The site considered here, on an archaeal winged helix-turn-helix transcriptional regulator, poses a problem of mixed chemistry. Its largely helical surface is crowded with glutamates and lysines, with leucines, isoleucines and tyrosines among them, so a binder must accommodate both signs of charge alongside nonpolar groups.

Target sequence: MLIDALSAMSNEYRIMILESLKEGRKRPQDMEKITGLTRGGLERHLKLLMDSYLVEKETYVEEGRAKVIYYLSLEAKEFFSNLEDLYSEFHKSMVKRRSPEEYKRENIKILSLKIDKVNESLEELERIKENNEIDDREYLNLKVEYVNDLIRYQQELSNL

Starting design, a 66-residue minibinder: MEELLKRFESADPKQAEKFLELLYSEYKANGVTEEDIKRIEKSLPKFDRRDRIRFKILIRILKRRL

Structure prediction before any mutation:
């Protein structure tokens, strides 16, 4: 089962098709433009992706013509999202072990940007409150969320 | 920019947040305009109240940088 999915994804054009479908439903002509394939070539790749349950199609009639639209299955969307998260953690672990100073340097940069964003968001939240554009409950809930984020980021930064 | 805006208009909350964070971090390189901001604001009602307020804050920051 996993090997079948990996085999279906092991092609430049099928990767291009899958990436385009992450953006939303596509017509065949849209994917022809993206991939540069002929309709026949595109349909062959789409069949392989459908046979592996990654892509689905919907057929409908418009002005007397049969039309088709393609999209990622719900299961494929969830699978790809989880796979990206898993690979990101794997990659972080490799960088941490093989290049500790680079890992530390990159994370300091990332955390610093996150802290700056939270501080700027807190400033805008105060302006919205001063302008009476948010009620007290919403203000407190959001402020607590930002402050908690700030504390968490600062703790992560100190642990590097 | 047009392709990125189309993605935002069809995005779920997680994707929308990533898009706004990209604009926040690289707004000069992406050439964001007031028209782009108005288009983004038109898409906000599809989100629940908490996400709308959070995204509104990011949009206000972007507006100040323009």
């Amino acid at each position: 089962m996993l090997i079948d999915a990996l085999s279906a994804m092991s092609n430049e054009y099928r990767i291009m098709i899958l990436e385009s479908l992450k953006e939303g439903r596509k017509r065949p002509q849209d994917m022809e433009k993206i991939t540069g394939l002929t309709r026949g070539g595109l349909e062959r790749h789409l069949k392989l992706l459908m046979d592996s349950y990654l892509v689905e199609k919907e057929t409908y009639v418009e002005e007397g013509r049969a039309k088709v639209i393609y999209y990622l299955s719900l299961e494929a969307k969830e699978f790809f999202s989880n796979l990206e998260d898993l690979y990101s953690e794997f990659h972080k672990s490799m960088v941490k072990r093989r290049s500790p100073e680079e890992y530390k340097r990159e994370n300091i940069k990332i955390l610093s940007l996150k802290i700056d964003k939270v501080n700027e968001s807190l400033e805008e939240l105060e302006r919205i409150k001063e302008n009476n554009e948010i009620d007290d409950r919403e203000y407190l809930n959001l402020k607590v969320e930002y402050v908690n984020d700030l504390i968490r980021y600062q703790q992560e930064l100190s642990n590097l | 920019m047009e392709e990125l805006l189309k993605r935002f208009e069809s995005a779920d909350p997680k994707q929308a947040e990533k898009f706004l964070e990209l604009l926040y971090s690289e707004y000069k390189a992406n050439g964001v305009t007031e028209e782009d901001i108005k288009r983004i604001e038109k898409s906000l009602p599809k989100f629940d109240r908490r996400d709308r307020i959070r995204f509104k804050i990011l949009i206000r920051i972007l507006k100040r940088r323009l």

All structures and binding effects below are model predictions, and experiments might show otherwise. Each variant is built on, and compared with, the running best, which is initially the starting design.

## Variant 1: E21F

E21F is predicted to be strongly beneficial and becomes the running best. In binder helix 2, Glu21 forms a salt bridge with target Lys117, whereas Phe21 packs against target Leu113 and Lys114. Binder Tyr24 also gains contact with target Leu113 and Asp116. Burying nonpolar surface plausibly outweighs the lost ion pair.

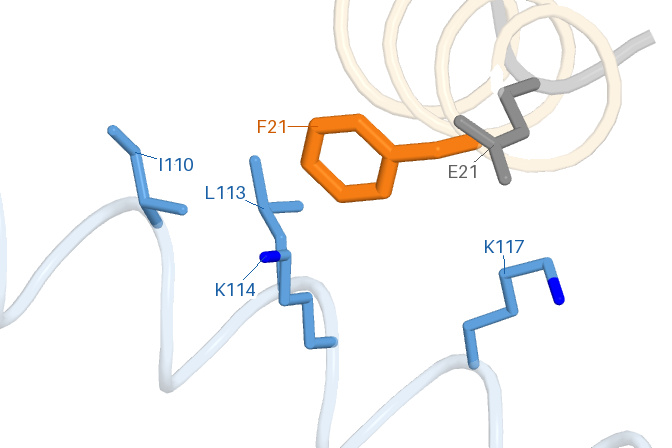
E21F with target Ile110, Leu113, Lys114 and Lys117, showing the old side chain in gray, the new in orange and target residues in blue. Only one of the repeated predictions is pictured each time, with dashes for its possible hydrogen bonds; some don't hold up in repeat predictions, and the text doesn't count them.

## Variant 2: Y24E

With Y24E, the modelled interaction gets much weaker, and the change is discarded. Tyr24, in helix 2, lies against target Leu113, Asp116, Lys117 and Glu120, hydrogen bonding to the last. The variant has no reliable pose, but glutamate would presumably forfeit the ring's packing and bring negative charge near acidic residues.

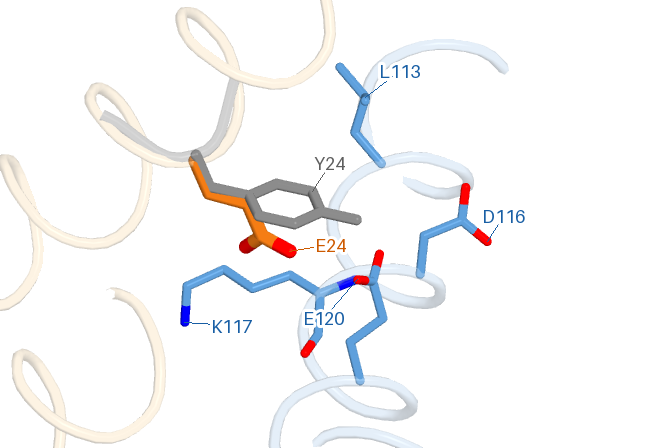
Y24E laid onto the earlier pose, with target Leu113, Asp116, Lys117 and Glu120.

## Variant 3: R64T

R64T is predicted to be neutral, leaving the running best in place. Arg64, in helix 4, pairs with target Glu120, Glu123 and Glu124, while threonine only grazes Glu124. Solvent exposure and repulsion from nearby target Arg127 may offset those salt bridges.

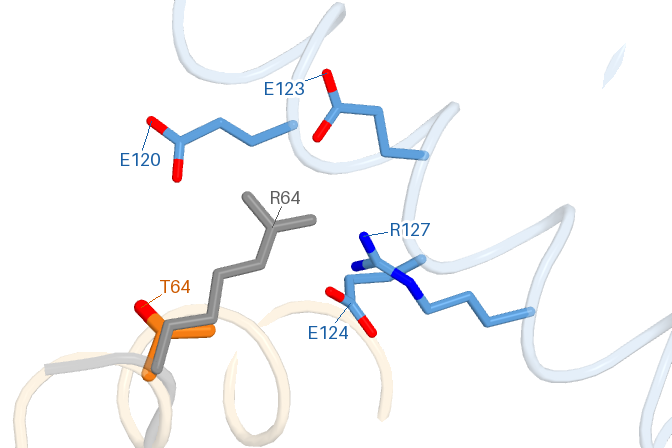
R64T with target Glu120, Glu123, Glu124 and Arg127.

## Variant 4: R7N and K28A

Together, R7N and K28A leave the modelled interaction about the same and are not kept. In helix 1, Arg7 only brushes target Lys22; in helix 2, Lys28 contacts target Leu113 and pairs with Glu120. Neither replacement holds a steady contact, though binder Arg65 now pairs with that glutamate, perhaps compensating.

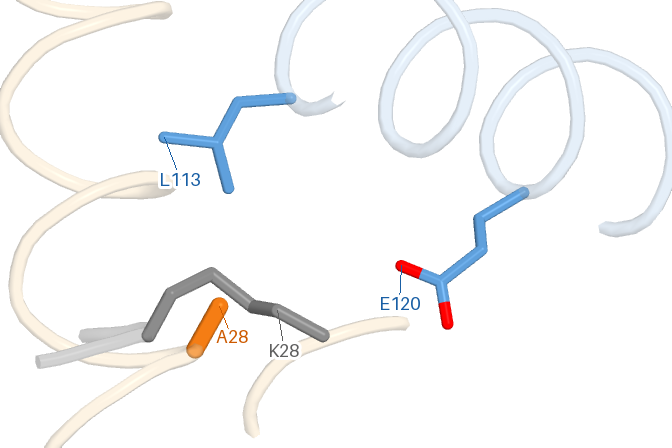
K28A with target Leu113 and Glu120.

## Variant 5: F21N and R64K

The combination of F21N and R64K is predicted to be strongly deleterious and is dropped. Asn21 hydrogen bonds to target Lys117 but gives up the phenylalanine's packing, while Lys64 retains only the salt bridge to target Glu124. Since position 64 tolerates threonine, the lost ring is the likelier cause, although neither change is isolated.

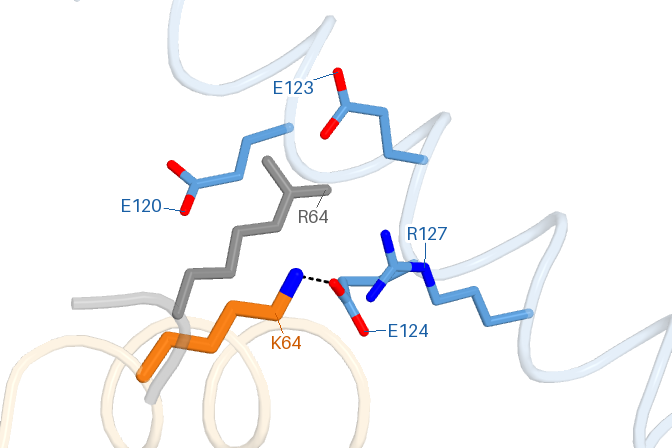
R64K with target Glu120, Glu123, Glu124 and Arg127.

## Variant 6: R49H

The predicted effect of R49H is neutral, so arginine stays. Both residues pack against target Glu138 from helix 4, with histidine replacing the salt bridge by a hydrogen bond. A polar partner seems sufficient here.

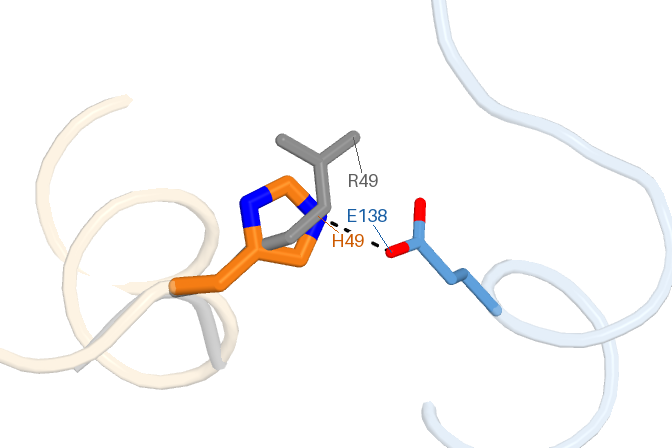
R49H with target Glu138.

## Variant 7: Q15K and I61R

Q15K with I61R makes the modelled interaction much weaker, and neither is retained. Gln15, in a binder loop, scarcely reaches target Ser81, whereas Ile61, in helix 4, packs against target Glu120 and Ser121. A long, charged arginine may fit that space poorly, but with paired changes and no dependable pose, the cause remains uncertain.

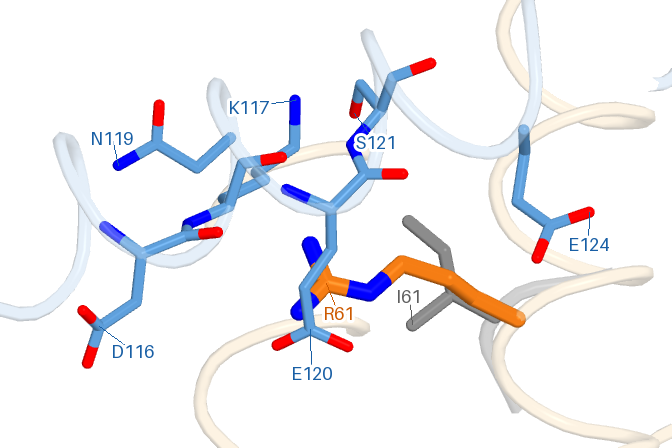
I61R laid onto the earlier pose, with target Asp116, Lys117, Glu120, Ser121 and Glu124.

## Variant 8: D12L

D12L is predicted to be beneficial and is carried forward. The loop residue Asp12 has no stable target contact, but leucine rests against target Lys77 and Glu78, probably using their aliphatic stems as a nonpolar surface. Binder Ser10 also gains hydrogen bonds to target Gly24 and Lys77.

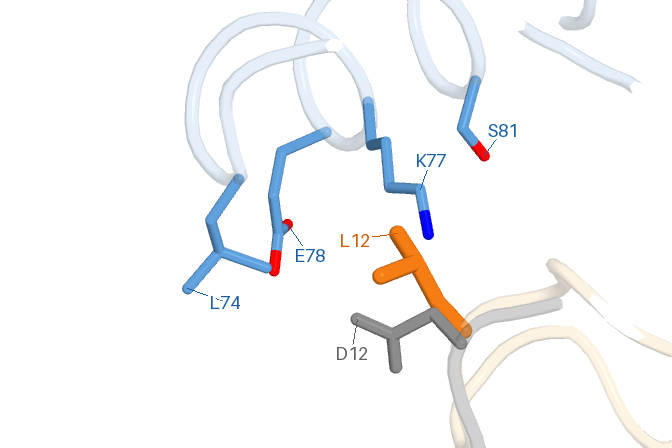
D12L with target Leu74, Lys77, Glu78 and Ser81.

## Variant 9: L12S

The modelled interaction gets weaker with L12S, so leucine remains. Serine trades the packing against target Lys77 and Glu78 for a hydrogen bond to Glu78. That bond must compete with water and apparently does not repay the lost burial.

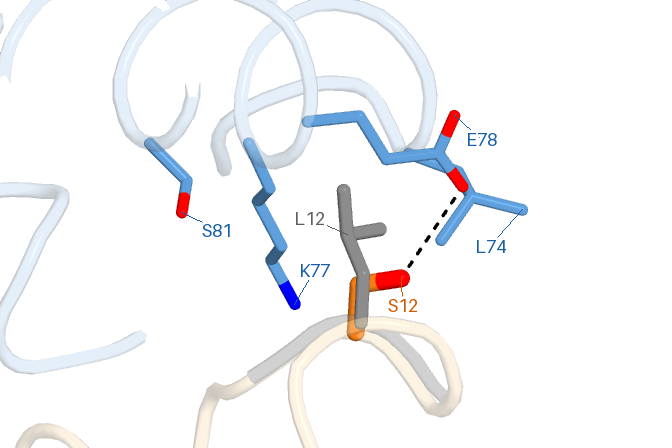
L12S with target Leu74, Lys77, Glu78 and Ser81.

## Variant 10: S25D and R60P

S25D and R60P are jointly predicted to be deleterious and are set aside. Either residue at position 25, in helix 2, makes only glancing contact with target Leu113. In helix 4, Arg60 packs against target Glu124 and Ile128 and pairs with Glu124 and Glu133; proline keeps only the Glu124 packing. It may also distort the helix, though a cost from Asp25 cannot be excluded.

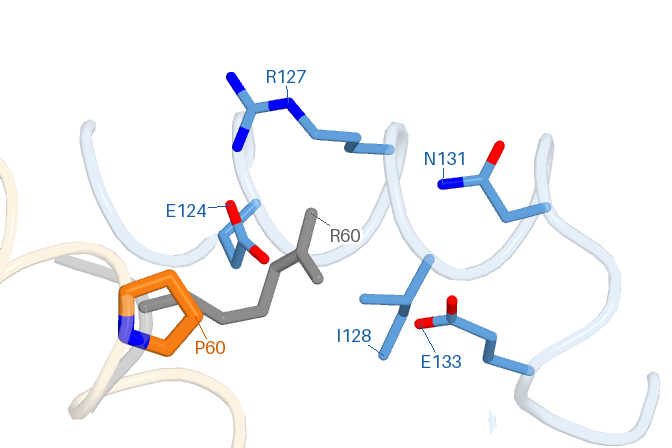
R60P with target Glu124, Arg127, Ile128, Asn131 and Glu133.

## Variant 11: R60Y

For R60Y the prediction is neutral, and the running best stands. Tyrosine loses the arginine's salt bridges but preserves packing against target Glu124 and Ile128 and hydrogen bonds to Glu133. Reach and a polar tip may matter more than charge.

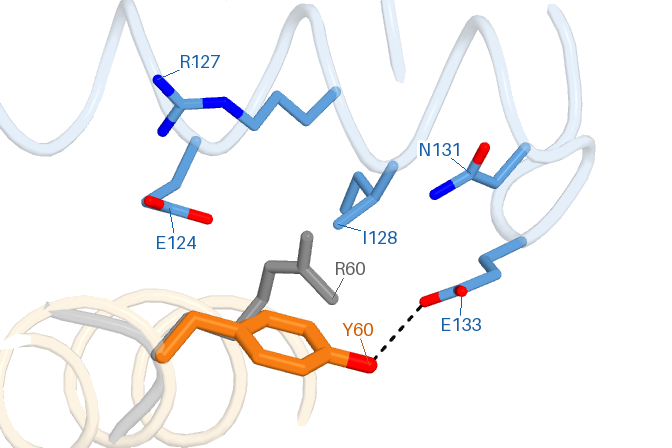
R60Y with target Glu124, Arg127, Ile128, Asn131 and Glu133.

## Variant 12: F21K

F21K greatly weakens the modelled interaction and is rejected. Lysine makes no lasting contact where phenylalanine packs against target Leu113 and Lys114, and target Lys114 and Lys117 may repel it. Like glutamate and asparagine, it appears a poor substitute for a nonpolar ring.

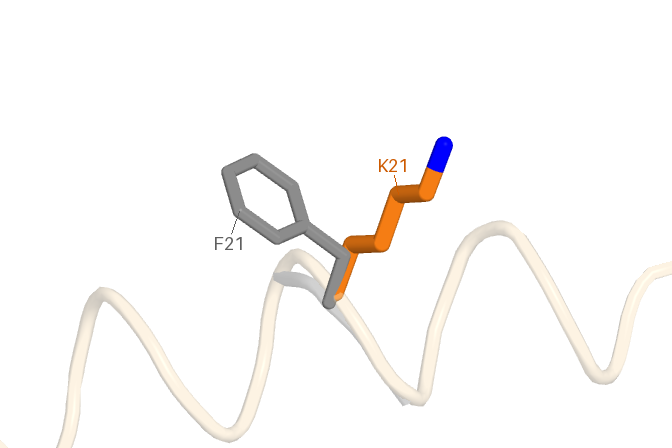
F21K with the old binder laid onto the new pose, and no target residue close enough to be drawn.

## Variant 13: Q15M

Q15M is predicted to be neutral and is not adopted. In the current running best, Gln15 hydrogen bonds to target Ser81; methionine instead leans on target Lys77. The two contacts seem of comparable worth.

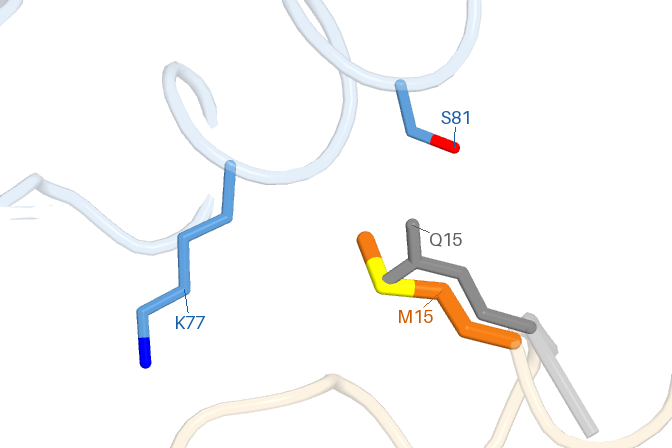
Q15M with target Lys77 and Ser81.

## Variant 14: E17D and I53L

Little happens to the modelled interaction with E17D and I53L, so neither is kept. In helix 2, Asp17 loses the glutamate's marginal contact with target Tyr153. In helix 4, Leu53 maintains the isoleucine's packing against target Leu142 and adds Glu138. Both changes conserve side-chain chemistry, which may explain the tolerance.

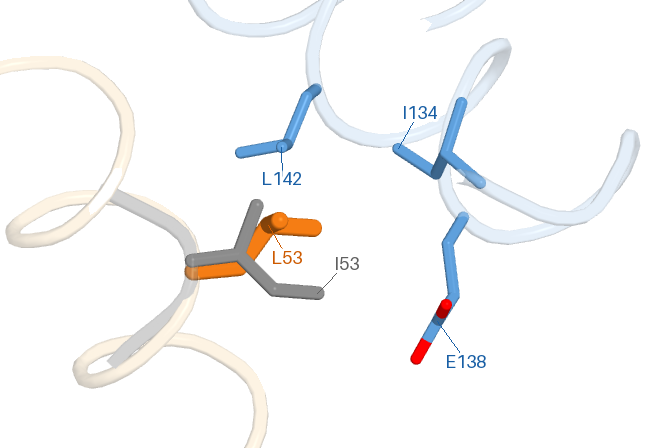
I53L with target Ile134, Glu138 and Leu142.

## Variant 15: L12F and R49L

Combining L12F with R49L is predicted to be deleterious, and the running best is unchanged. Phe12 extends the leucine's packing to target Leu74, but Leu49 loses the salt bridge and most contact with target Glu138. Binder helix 1 loses contacts too. Either an oversized ring or the missing polar partner could be responsible.

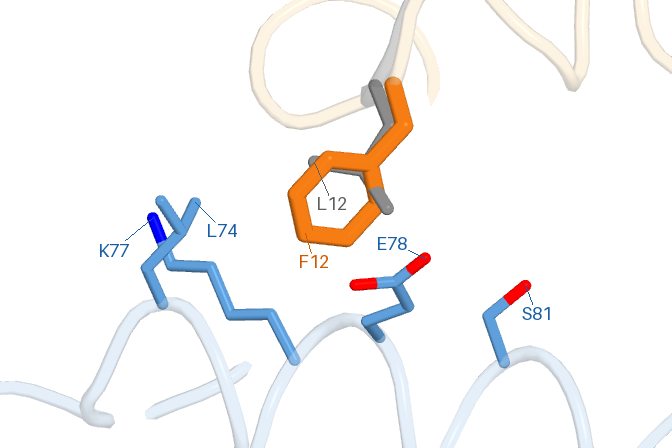
L12F with target Leu74, Lys77, Glu78 and Ser81.

## Variant 16: E3K and S10N

With E3K and S10N, both in helix 1, the modelled interaction gets stronger, and the pair is retained. Glu3 sits near the like-charged target Glu23, which Lys3 touches only lightly. Asn10 preserves the serine's hydrogen bonds to the backbone of target Glu23 and to Lys77, but loses that to Gly24. Relief of repulsion is a plausible explanation, although the individual contributions are unresolved.

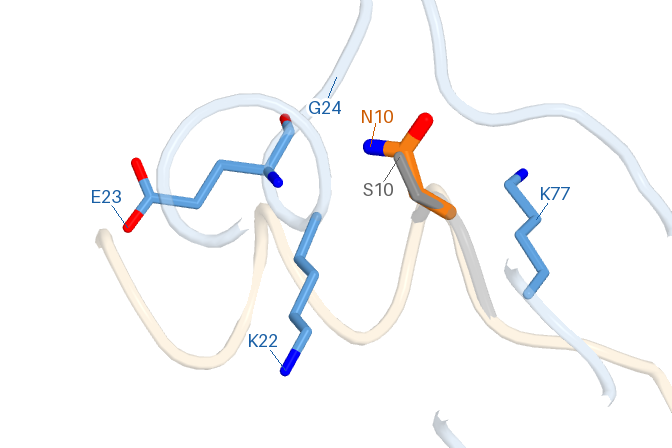
S10N with target Lys22, Glu23, Gly24 and Lys77.

## What the target asks of a binder

The best design overall carries E3K, S10N, D12L and E21F. It is predicted to bind far better than the starting design, with a confidently modelled interface.

Final sequence: MEKLLKRFENALPKQAEKFLFLLYSEYKANGVTEEDIKRIEKSLPKFDRRDRIRFKILIRILKRRL

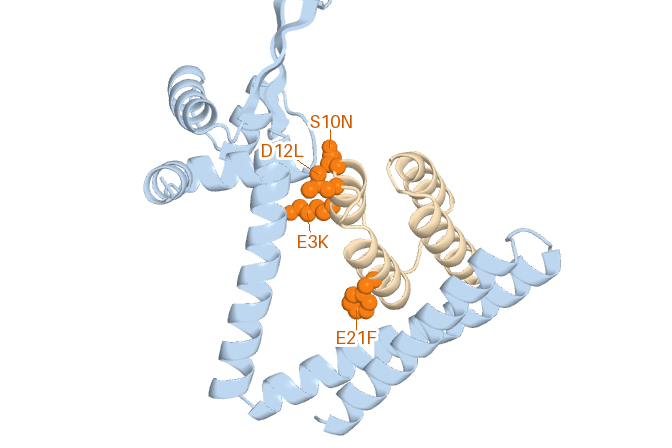
The final complex, with the target pale blue, the binder pale orange and side chains that differ from the start as orange spheres.

The predictions favor nonpolar packing on this charged surface: binder Phe21 and Tyr24 around target Leu113, and binder Leu12 against target Lys77 and Glu78. Helix 4 supplies further packing through aliphatic residues at positions 53, 57 and 61, although Ile57 is never varied and Ile61 changes only within a pair.

Polar requirements appear looser. Binder position 49 accepts arginine or histidine opposite target Glu138, position 60 accepts arginine or tyrosine across target Ile128 and Glu133, and the salt bridges of Arg64 seem dispensable. Near target Glu23, binder Lys3 and Asn10 are favored together.

The predictions argue against polar or charged residues at binder position 21, glutamate at 24, and aspartate or serine at 12. Proline at 60 and arginine at 61 are also suspect, on the less direct evidence of paired changes.